Side-chain swaps in a nanobody against a DUF2200 protein

The target is a DUF2200 domain-containing protein from Lactobacillaceae, possibly one domain of it: MPKKDITQMYFNDIYPLYVKKVERKGHTQAEVDQIITWLTGYNQDSLRAILQNEITFEDFFNQAPKFNDQAKLITGTICGVKVENITDPLVQKIRYLDKLIDELAHNKQMAKILRH

The starting nanobody is: QVQLVESGGGLVQAGGSLRLSCAASGFTYPVWRMEWYRQAPGKEREGVASILVDGHGTRYADSVKGRFTISRDNAKNTVYLQMNSLKPEDTAVYYCNVIATPDVLDLDDYWGQGTQVTVSA

Co-folded model of the target and the binder:
Amino acid sequence: MPKKDITQMYFNDIYPLYVKKVERKGHTQAEVDQIITWLTGYNQDSLRAILQNEITFEDFFNQAPKFNDQAKLITGTICGVKVENITDPLVQKIRYLDKLIDELAHNKQMAKILRH
Amino acid sequence: QVQLVESGGGLVQAGGSLRLSCAASGFTYPVWRMEWYRQAPGKEREGVASILVDGHGTRYADSVKGRFTISRDNAKNTVYLQMNSLKPEDTAVYYCNVIATPDVLDLDDYWGQGTQVTVSA
């Protein structure tokens, strides 16, 4: 059976799952958006516009205004893989987002999540 | 134990209709998406239709738009594919695929064994 290619999954389908994940732990959609805008350089207005459309993860990251160079400091495991060991740059960007949202869901402070 | 049971396949004349069902059971994590795929002899498996469990996000392959409709019955944990205006090119084994997400992009997907659809000219 062919494996699902996460780069071709739709960001607008997955985004509500990120929000639900953090809300179950007492966090907010605004905090999810803060992580996304920090990571990608989108702002709130452009993120809202993107969420009204079907957009793959590939297109979402390829169209990002300024992917954050500090993302290289993101380390750790998500979905059974260490994000720093991922060799496909697009898959790594997706897993960076996964990792940062997971950190928020585990109550890491935003000042620590947003690497500097 | 996860089980997916497809039914509703068969032989039908061109222009006819079939309704496929896939009953899903045994999931311990939330089901997120249900899909239909098909594989014709000598061809790669291709996506046909998908639906998010909350009823949003239906999508169709271009070759079936306007003819096929995916739907679900959450009470029965069942996904359907209504296939109208069938063509010989629709002849294939149709597979149910169900995606559960223990964590967002931590995807567990499950496949049924398939049901044959044959459309005669």

The site is mostly helical, with greasy target residues such as Ile14, Leu17 and Phe57 and charged ones such as Asp13, Lys21 and Asp98. The binder meets it with all three CDR loops, while its framework reaches target Met1 and Lys4. Numbering is sequential along each chain, and swaps are always in the binder. The structures here are models, so every effect on binding is a prediction. The baseline is the best design so far.

Where does p.Leu52Asn + p.Ile99Tyr + p.Leu105Lys land relative to the starting design? Leu52 rests on target Asp13, Ile99 on target Lys4, and Leu105 among target Met9, Ile14, Phe57 and Asp98. The prediction falls far below it, with no reliable placement of the binder. Burying lysine's charge in a largely greasy pocket may be costly, though any of the swaps could contribute.

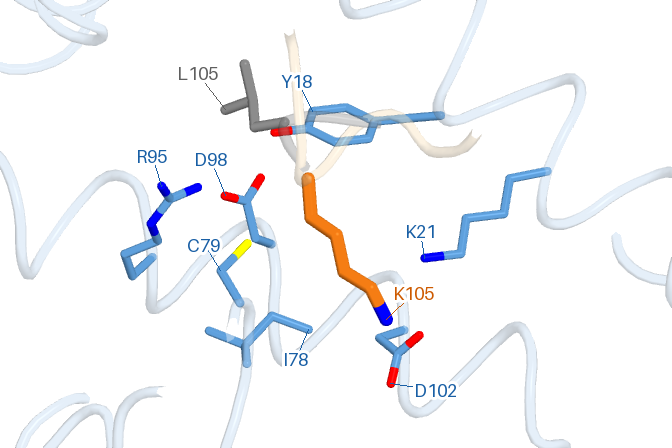
The p.Leu105Lys swap near target Tyr18, Arg95 and Asp98, with the old side chain gray, the new one orange and target residues blue. Throughout, dashed lines are the polar contacts of just the one model drawn; a bond that most other predictions lack is treated as absent in the text.

Is p.Asn97Asp + p.Val104Ser + p.Asp109Gly a downgrade? Asn97 hydrogen-bonds to target Lys4, Val104 lies against target Leu17, Tyr18 and Lys21, and Asp109 grazes target Pro2 and Lys4. Yes, a large predicted downgrade, and the pose is uncertain. Small, polar serine plausibly covers the helix less well than valine.

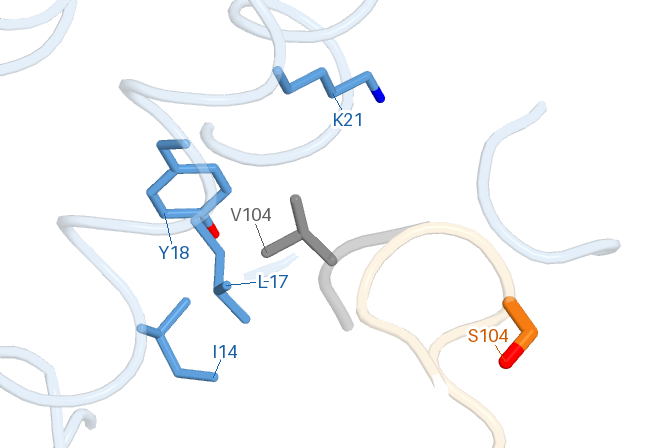
The p.Val104Ser swap, laid onto the earlier pose, with target Ile14, Leu17, Tyr18 and Lys21.

With Asn97, Ile99 and Asp109 all at target Lys4, does p.Asn97Tyr + p.Ile99Tyr + p.Asp109Tyr make a better binder? No, it is predicted to be poorer. Tyr99 stays against target Lys4 and Tyr109 reaches target Met1, but Tyr97 gives up the hydrogen bond and only brushes target Pro2. Binder Arg33 also ends up near target Lys4, so crowding and charge repulsion may both matter.

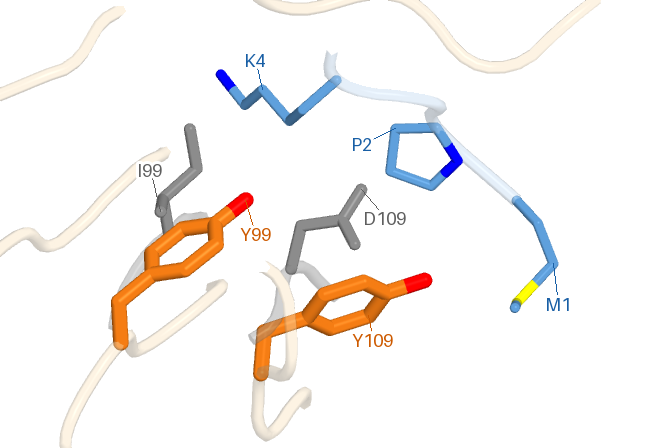
The p.Asp109Tyr and p.Ile99Tyr swaps beside target Met1, Pro2 and Lys4.

Asp54, in CDR2, has no lasting contact with the target. Does p.Asp54Ile undermine what the baseline does well? No, it builds on it in the prediction and becomes the baseline. Ile54 settles against target Pro16, Leu17 and Lys20, and binder Trp32 gains a hydrogen bond to the backbone of target Asp13. Covering this nonpolar patch apparently outweighs losing the bonds from binder Glu35, Tyr37 and Asn97 to target Lys4.

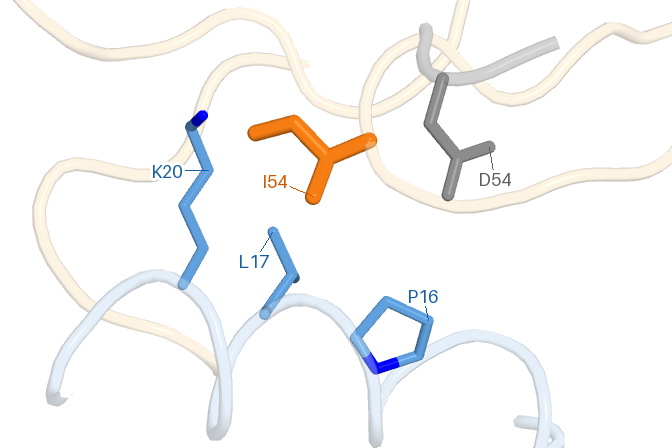
The p.Asp54Ile swap, with the old binder laid onto the new pose, beside target Pro16, Leu17 and Lys20.

Does binding drop with p.Pro30Leu + p.Asp103Glu + p.Leu107Gln? Pro30 skims target Arg24, Asp103 forms a salt bridge with target Lys21 close to target Asp102, and Leu107 leans on target Met9. Yes, predicted binding drops sharply. Leu30 meets target Lys20, Glu103 keeps the bridge and adds target Cys79, and Gln107 still touches target Met9. Binder Arg59 loses some contact with target Glu54, but these shifts hardly explain so large a fall.

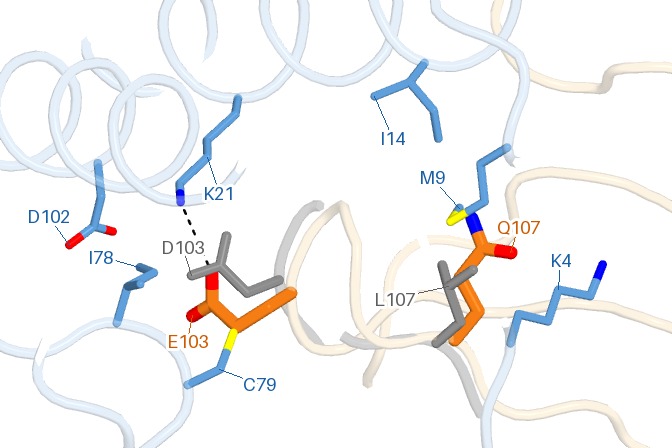
The p.Asp103Glu and p.Leu107Gln swaps near target Met9, Lys21, Cys79 and Asp102.

Is p.Pro30Glu + p.Ile54Val + p.Leu105Ala likely to make the binder stickier? Pro30 is near target Arg24, Ile54 covers target Pro16, Leu17 and Lys20, and Leu105 touches target Ile14 and Phe57. No, it is predicted to be less sticky. Glu30 gains salt bridges to target Lys20 and Arg24, and Val54 keeps isoleucine's partners. Ala105 sits by target Cys79, Arg95 and Asp98 but no longer reaches Ile14 or Phe57, suggesting that surface charge pairs cannot repay an underfilled pocket.

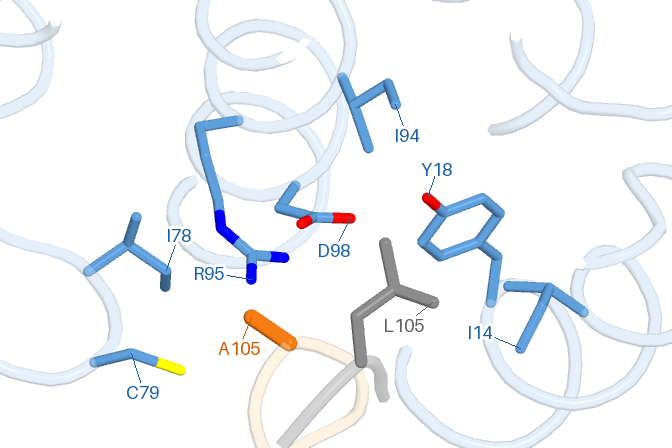
The p.Leu105Ala swap among target Ile14, Cys79, Arg95 and Asp98.

Where does p.Leu52Pro + p.Ile54Asp + p.Asp109Pro land? Leu52 contacts target Asp13, Ile54 the patch around target Leu17, and Asp109 just reaches target Lys4. It is predicted far below the baseline. None of the new residues holds the target, and binder Trp32 loses its hydrogen bond. Undoing the earlier gain at 54 probably hurts, and the prolines may strain their loops.

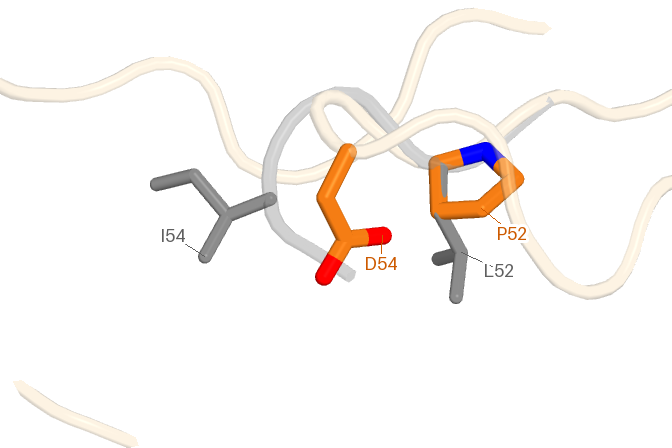
The p.Ile54Asp and p.Leu52Pro swaps, with the old binder laid onto the new pose and no target residue close enough to draw.

Gly55 lightly touches target Pro16, Asp103 pairs with target Lys21, and Asp106 grazes target Cys79. Should p.Gly55Met + p.Asp103Met + p.Asp106Arg count as a downgrade? Yes, a steep predicted one, with no dependable pose. Methionine cannot form the salt bridge, and replacing glycine may disturb the CDR2 turn, but this step cannot separate the causes.

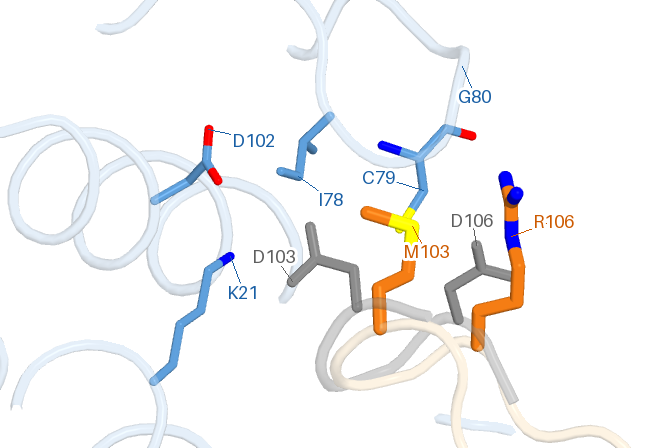
The p.Asp103Met and p.Asp106Arg swaps near target Lys21, Cys79 and Asp102.

Does p.Thr101Val + p.Leu105Trp + p.Asp109Tyr give a better binder? Thr101 rests on target Leu17, Leu105 on target Ile14 and Phe57, and Asp109 is at the edge of target Lys4. Yes, it is predicted to bind better, and all three swaps enter the baseline. Trp105 spans target Ile6, Met9, Ile14, Phe57, Cys79 and Asp98, hydrogen-bonding to the last. Val101 stays on target Leu17, Tyr109 finds no firm partner, and binder Leu107 eases off target Met9. The fuller pocket is the likeliest explanation, although tryptophan is not tested alone here.

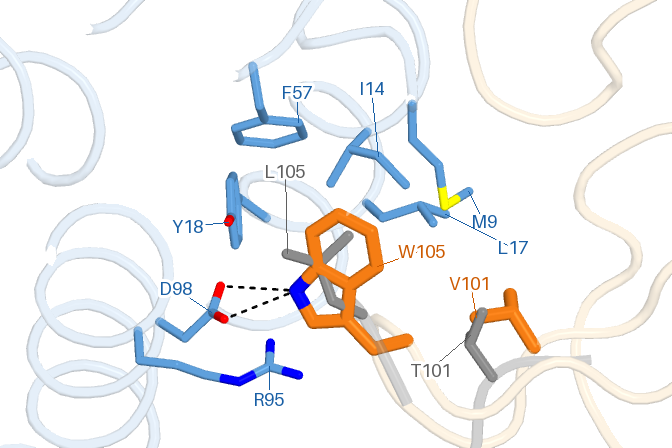
The p.Leu105Trp and p.Thr101Val swaps with target Ile14, Leu17, Phe57 and Asp98.

Does p.Leu52Ala + p.Val101Pro + p.Leu107Ile undermine the baseline? Leu52 lies on target Asp13, Val101 on target Leu17, and Leu107 only brushes target Met9. Yes, severely, according to the prediction. Ala52 falls short of the target, while Pro101 and Ile107 keep the old contacts. Lost bulk at 52 or a proline reshaping CDR3 could be responsible.

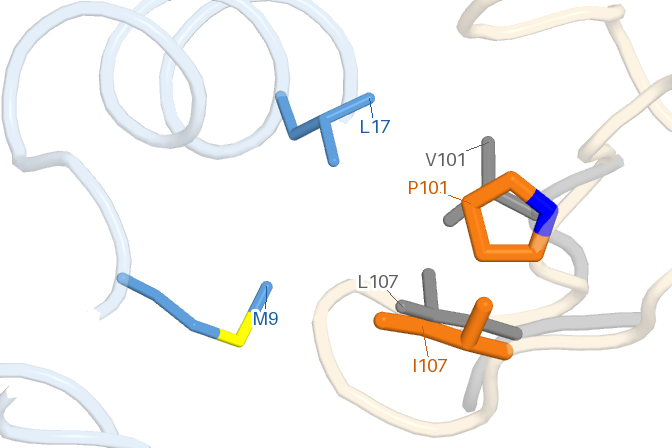
The p.Val101Pro and p.Leu107Ile swaps beside target Met9 and Leu17.

Ile54 covers target Pro16, Leu17 and Lys20, Gly55 skims target Pro16, and Val101 touches target Leu17. Does binding drop with p.Ile54Met + p.Gly55Ile + p.Val101Gln? Yes, predicted binding falls steeply, and the model cannot place the binder with confidence. Position 55 may not accept a bulky residue, and polar glutamine may suit target Leu17 poorly.

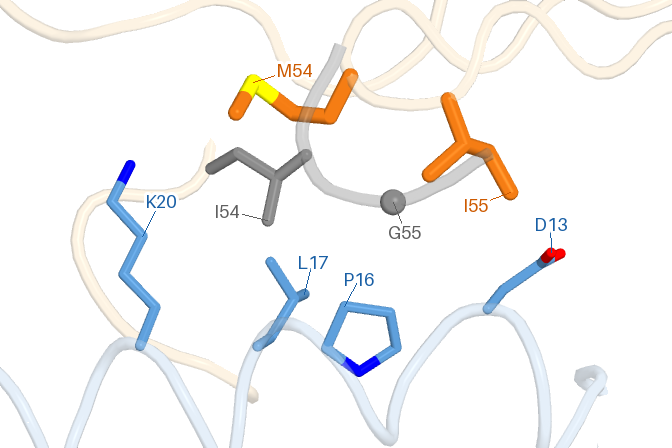
The p.Ile54Met and p.Gly55Ile swaps near target Asp13, Pro16, Leu17 and Lys20.

Is p.Leu52Phe + p.Asp106Thr + p.Leu107Phe likely to be stickier? Leu52 touches target Asp13, Asp106 has no regular partner, and Leu107 grazes target Met9. Yes, it is predicted to be stickier and becomes the baseline. Phe107 lies against target Pro2 and Met9, Phe52 stays on target Asp13, and Thr106 remains free. Broader nonpolar contact may offset binder Arg33 losing its salt bridge to target Asp13, though no single swap can be credited.

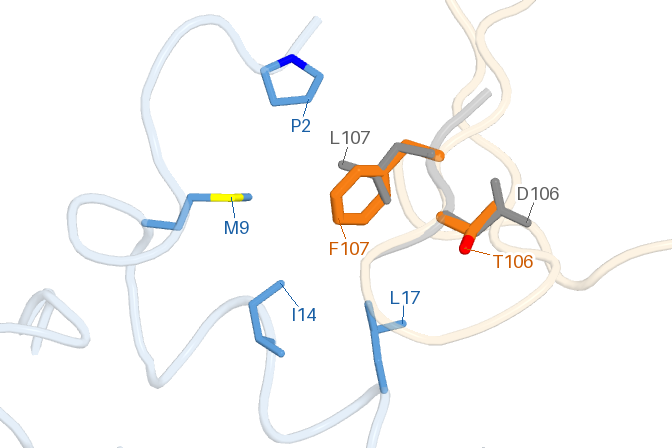
The p.Leu107Phe and p.Asp106Thr swaps with target Pro2, Met9, Ile14 and Leu17.

Where does p.Gly55Phe + p.Trp105Val + p.Tyr109Ile land? Gly55 is beside target Pro16, Trp105 fills the pocket, now including target Ile94, and Tyr109 has come to rest on target Pro2. The prediction is far below the baseline, without a trustworthy pose. Valine would leave much of the pocket empty and cannot hydrogen-bond through its side chain, and bulk at 55 is again suspect.

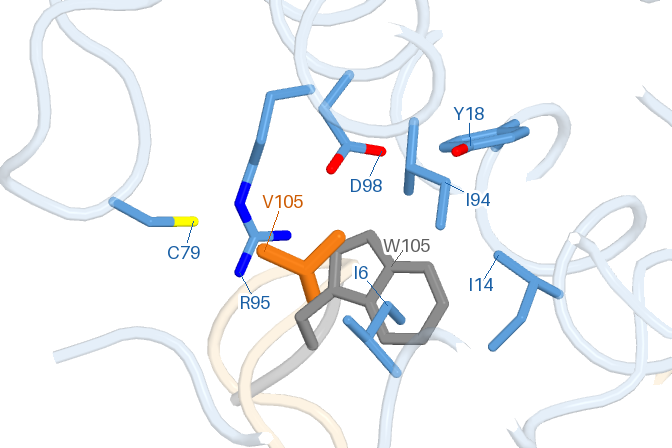
The p.Trp105Val swap among target Ile6, Ile14, Ile94 and Asp98.

With Tyr109 against target Pro2, is p.Tyr109Arg a downgrade? No, it is predicted to be essentially a lateral move, and tyrosine stays. Arg109 makes no lasting contact, so this touch at the rim seems to contribute little.

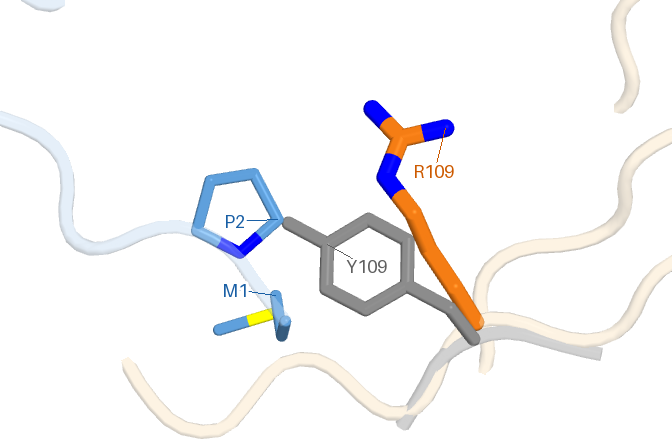
The p.Tyr109Arg swap beside target Met1 and Pro2.

Phe107 sits on target Pro2 and Met9. Does p.Phe107Tyr make a better binder? No, the two are predicted to be on par, and phenylalanine stays. Tyr107 keeps target Pro2 but loses Met9. New contacts from binder Tyr37, Ile99 and Trp111 to target Met1 and Pro2 may compensate.

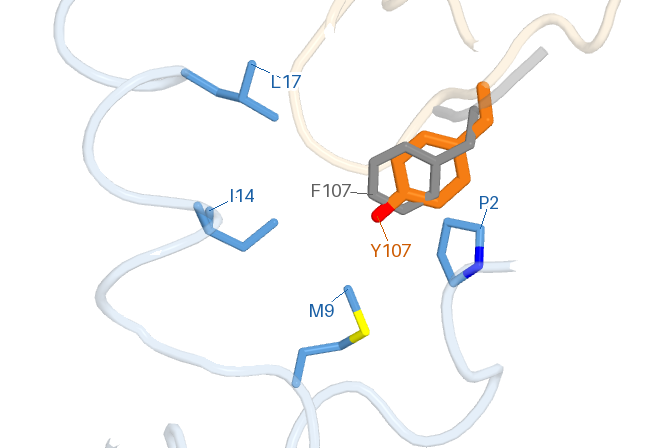
The p.Phe107Tyr swap with target Pro2, Met9, Ile14 and Leu17.

Does p.Trp105Tyr undermine the baseline, where Trp105 touches target Ile6, Met9, Ile14, Phe57 and Ile94 and hydrogen-bonds to target Asp98? Yes, predicted binding weakens, so tryptophan stays. Tyr105 keeps most of those partners and hydrogen-bonds to target Tyr18 as well as Asp98, but loses Ile94. Filling the pocket seems to matter more than an added polar bond.

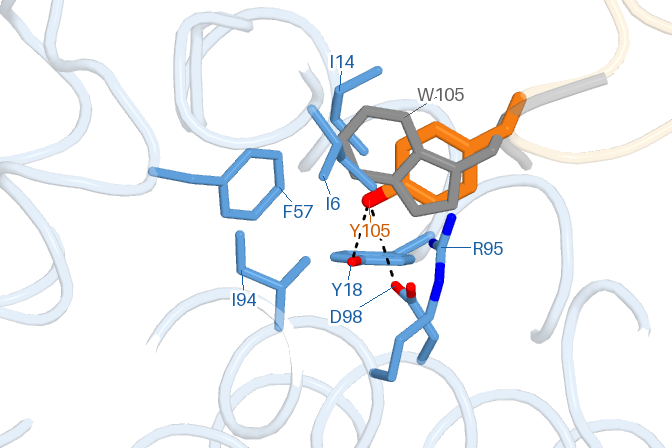
The p.Trp105Tyr swap among target Tyr18, Phe57, Ile94 and Asp98.

The best design carries p.Leu52Phe + p.Asp54Ile + p.Thr101Val + p.Leu105Trp + p.Asp106Thr + p.Leu107Phe + p.Asp109Tyr. It is predicted to bind far better than the start, with a confidently modeled interface.

Its sequence is: QVQLVESGGGLVQAGGSLRLSCAASGFTYPVWRMEWYRQAPGKEREGVASIFVIGHGTRYADSVKGRFTISRDNAKNTVYLQMNSLKPEDTAVYYCNVIAVPDVWTFDYYWGQGTQVTVSA

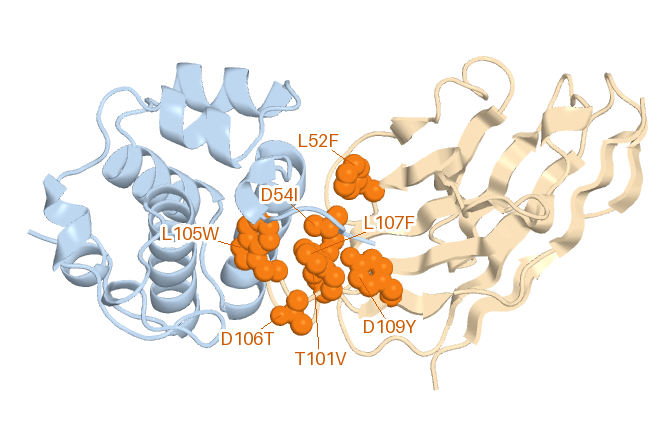
The whole final complex, with the target pale blue, the binder pale orange and side chains that differ from the start as orange spheres.

What does this target want from a binder? The predictions favor nonpolar coverage, most clearly tryptophan at 105, in the pocket around target Ile14, Phe57 and Asp98, and isoleucine at 54, on target Pro16, Leu17 and Lys20. Binder Trp32, Val101 and Val104 also gather around target Leu17. A large nonpolar residue appears to suit 52, and either phenylalanine or tyrosine serves at 107, while 109 accepts tyrosine or arginine. The favored design keeps salt bridges from binder Arg59 to target Asp13 and Glu54, and from binder Asp103 to target Lys21, but does without the bonds to target Lys4.

The predictions disfavor aspartate at 54 and tyrosine in place of Trp105. Small or charged residues at 105, smaller residues at 52, bulk at 55 and new loop prolines also look worth avoiding, though each is seen only alongside other swaps.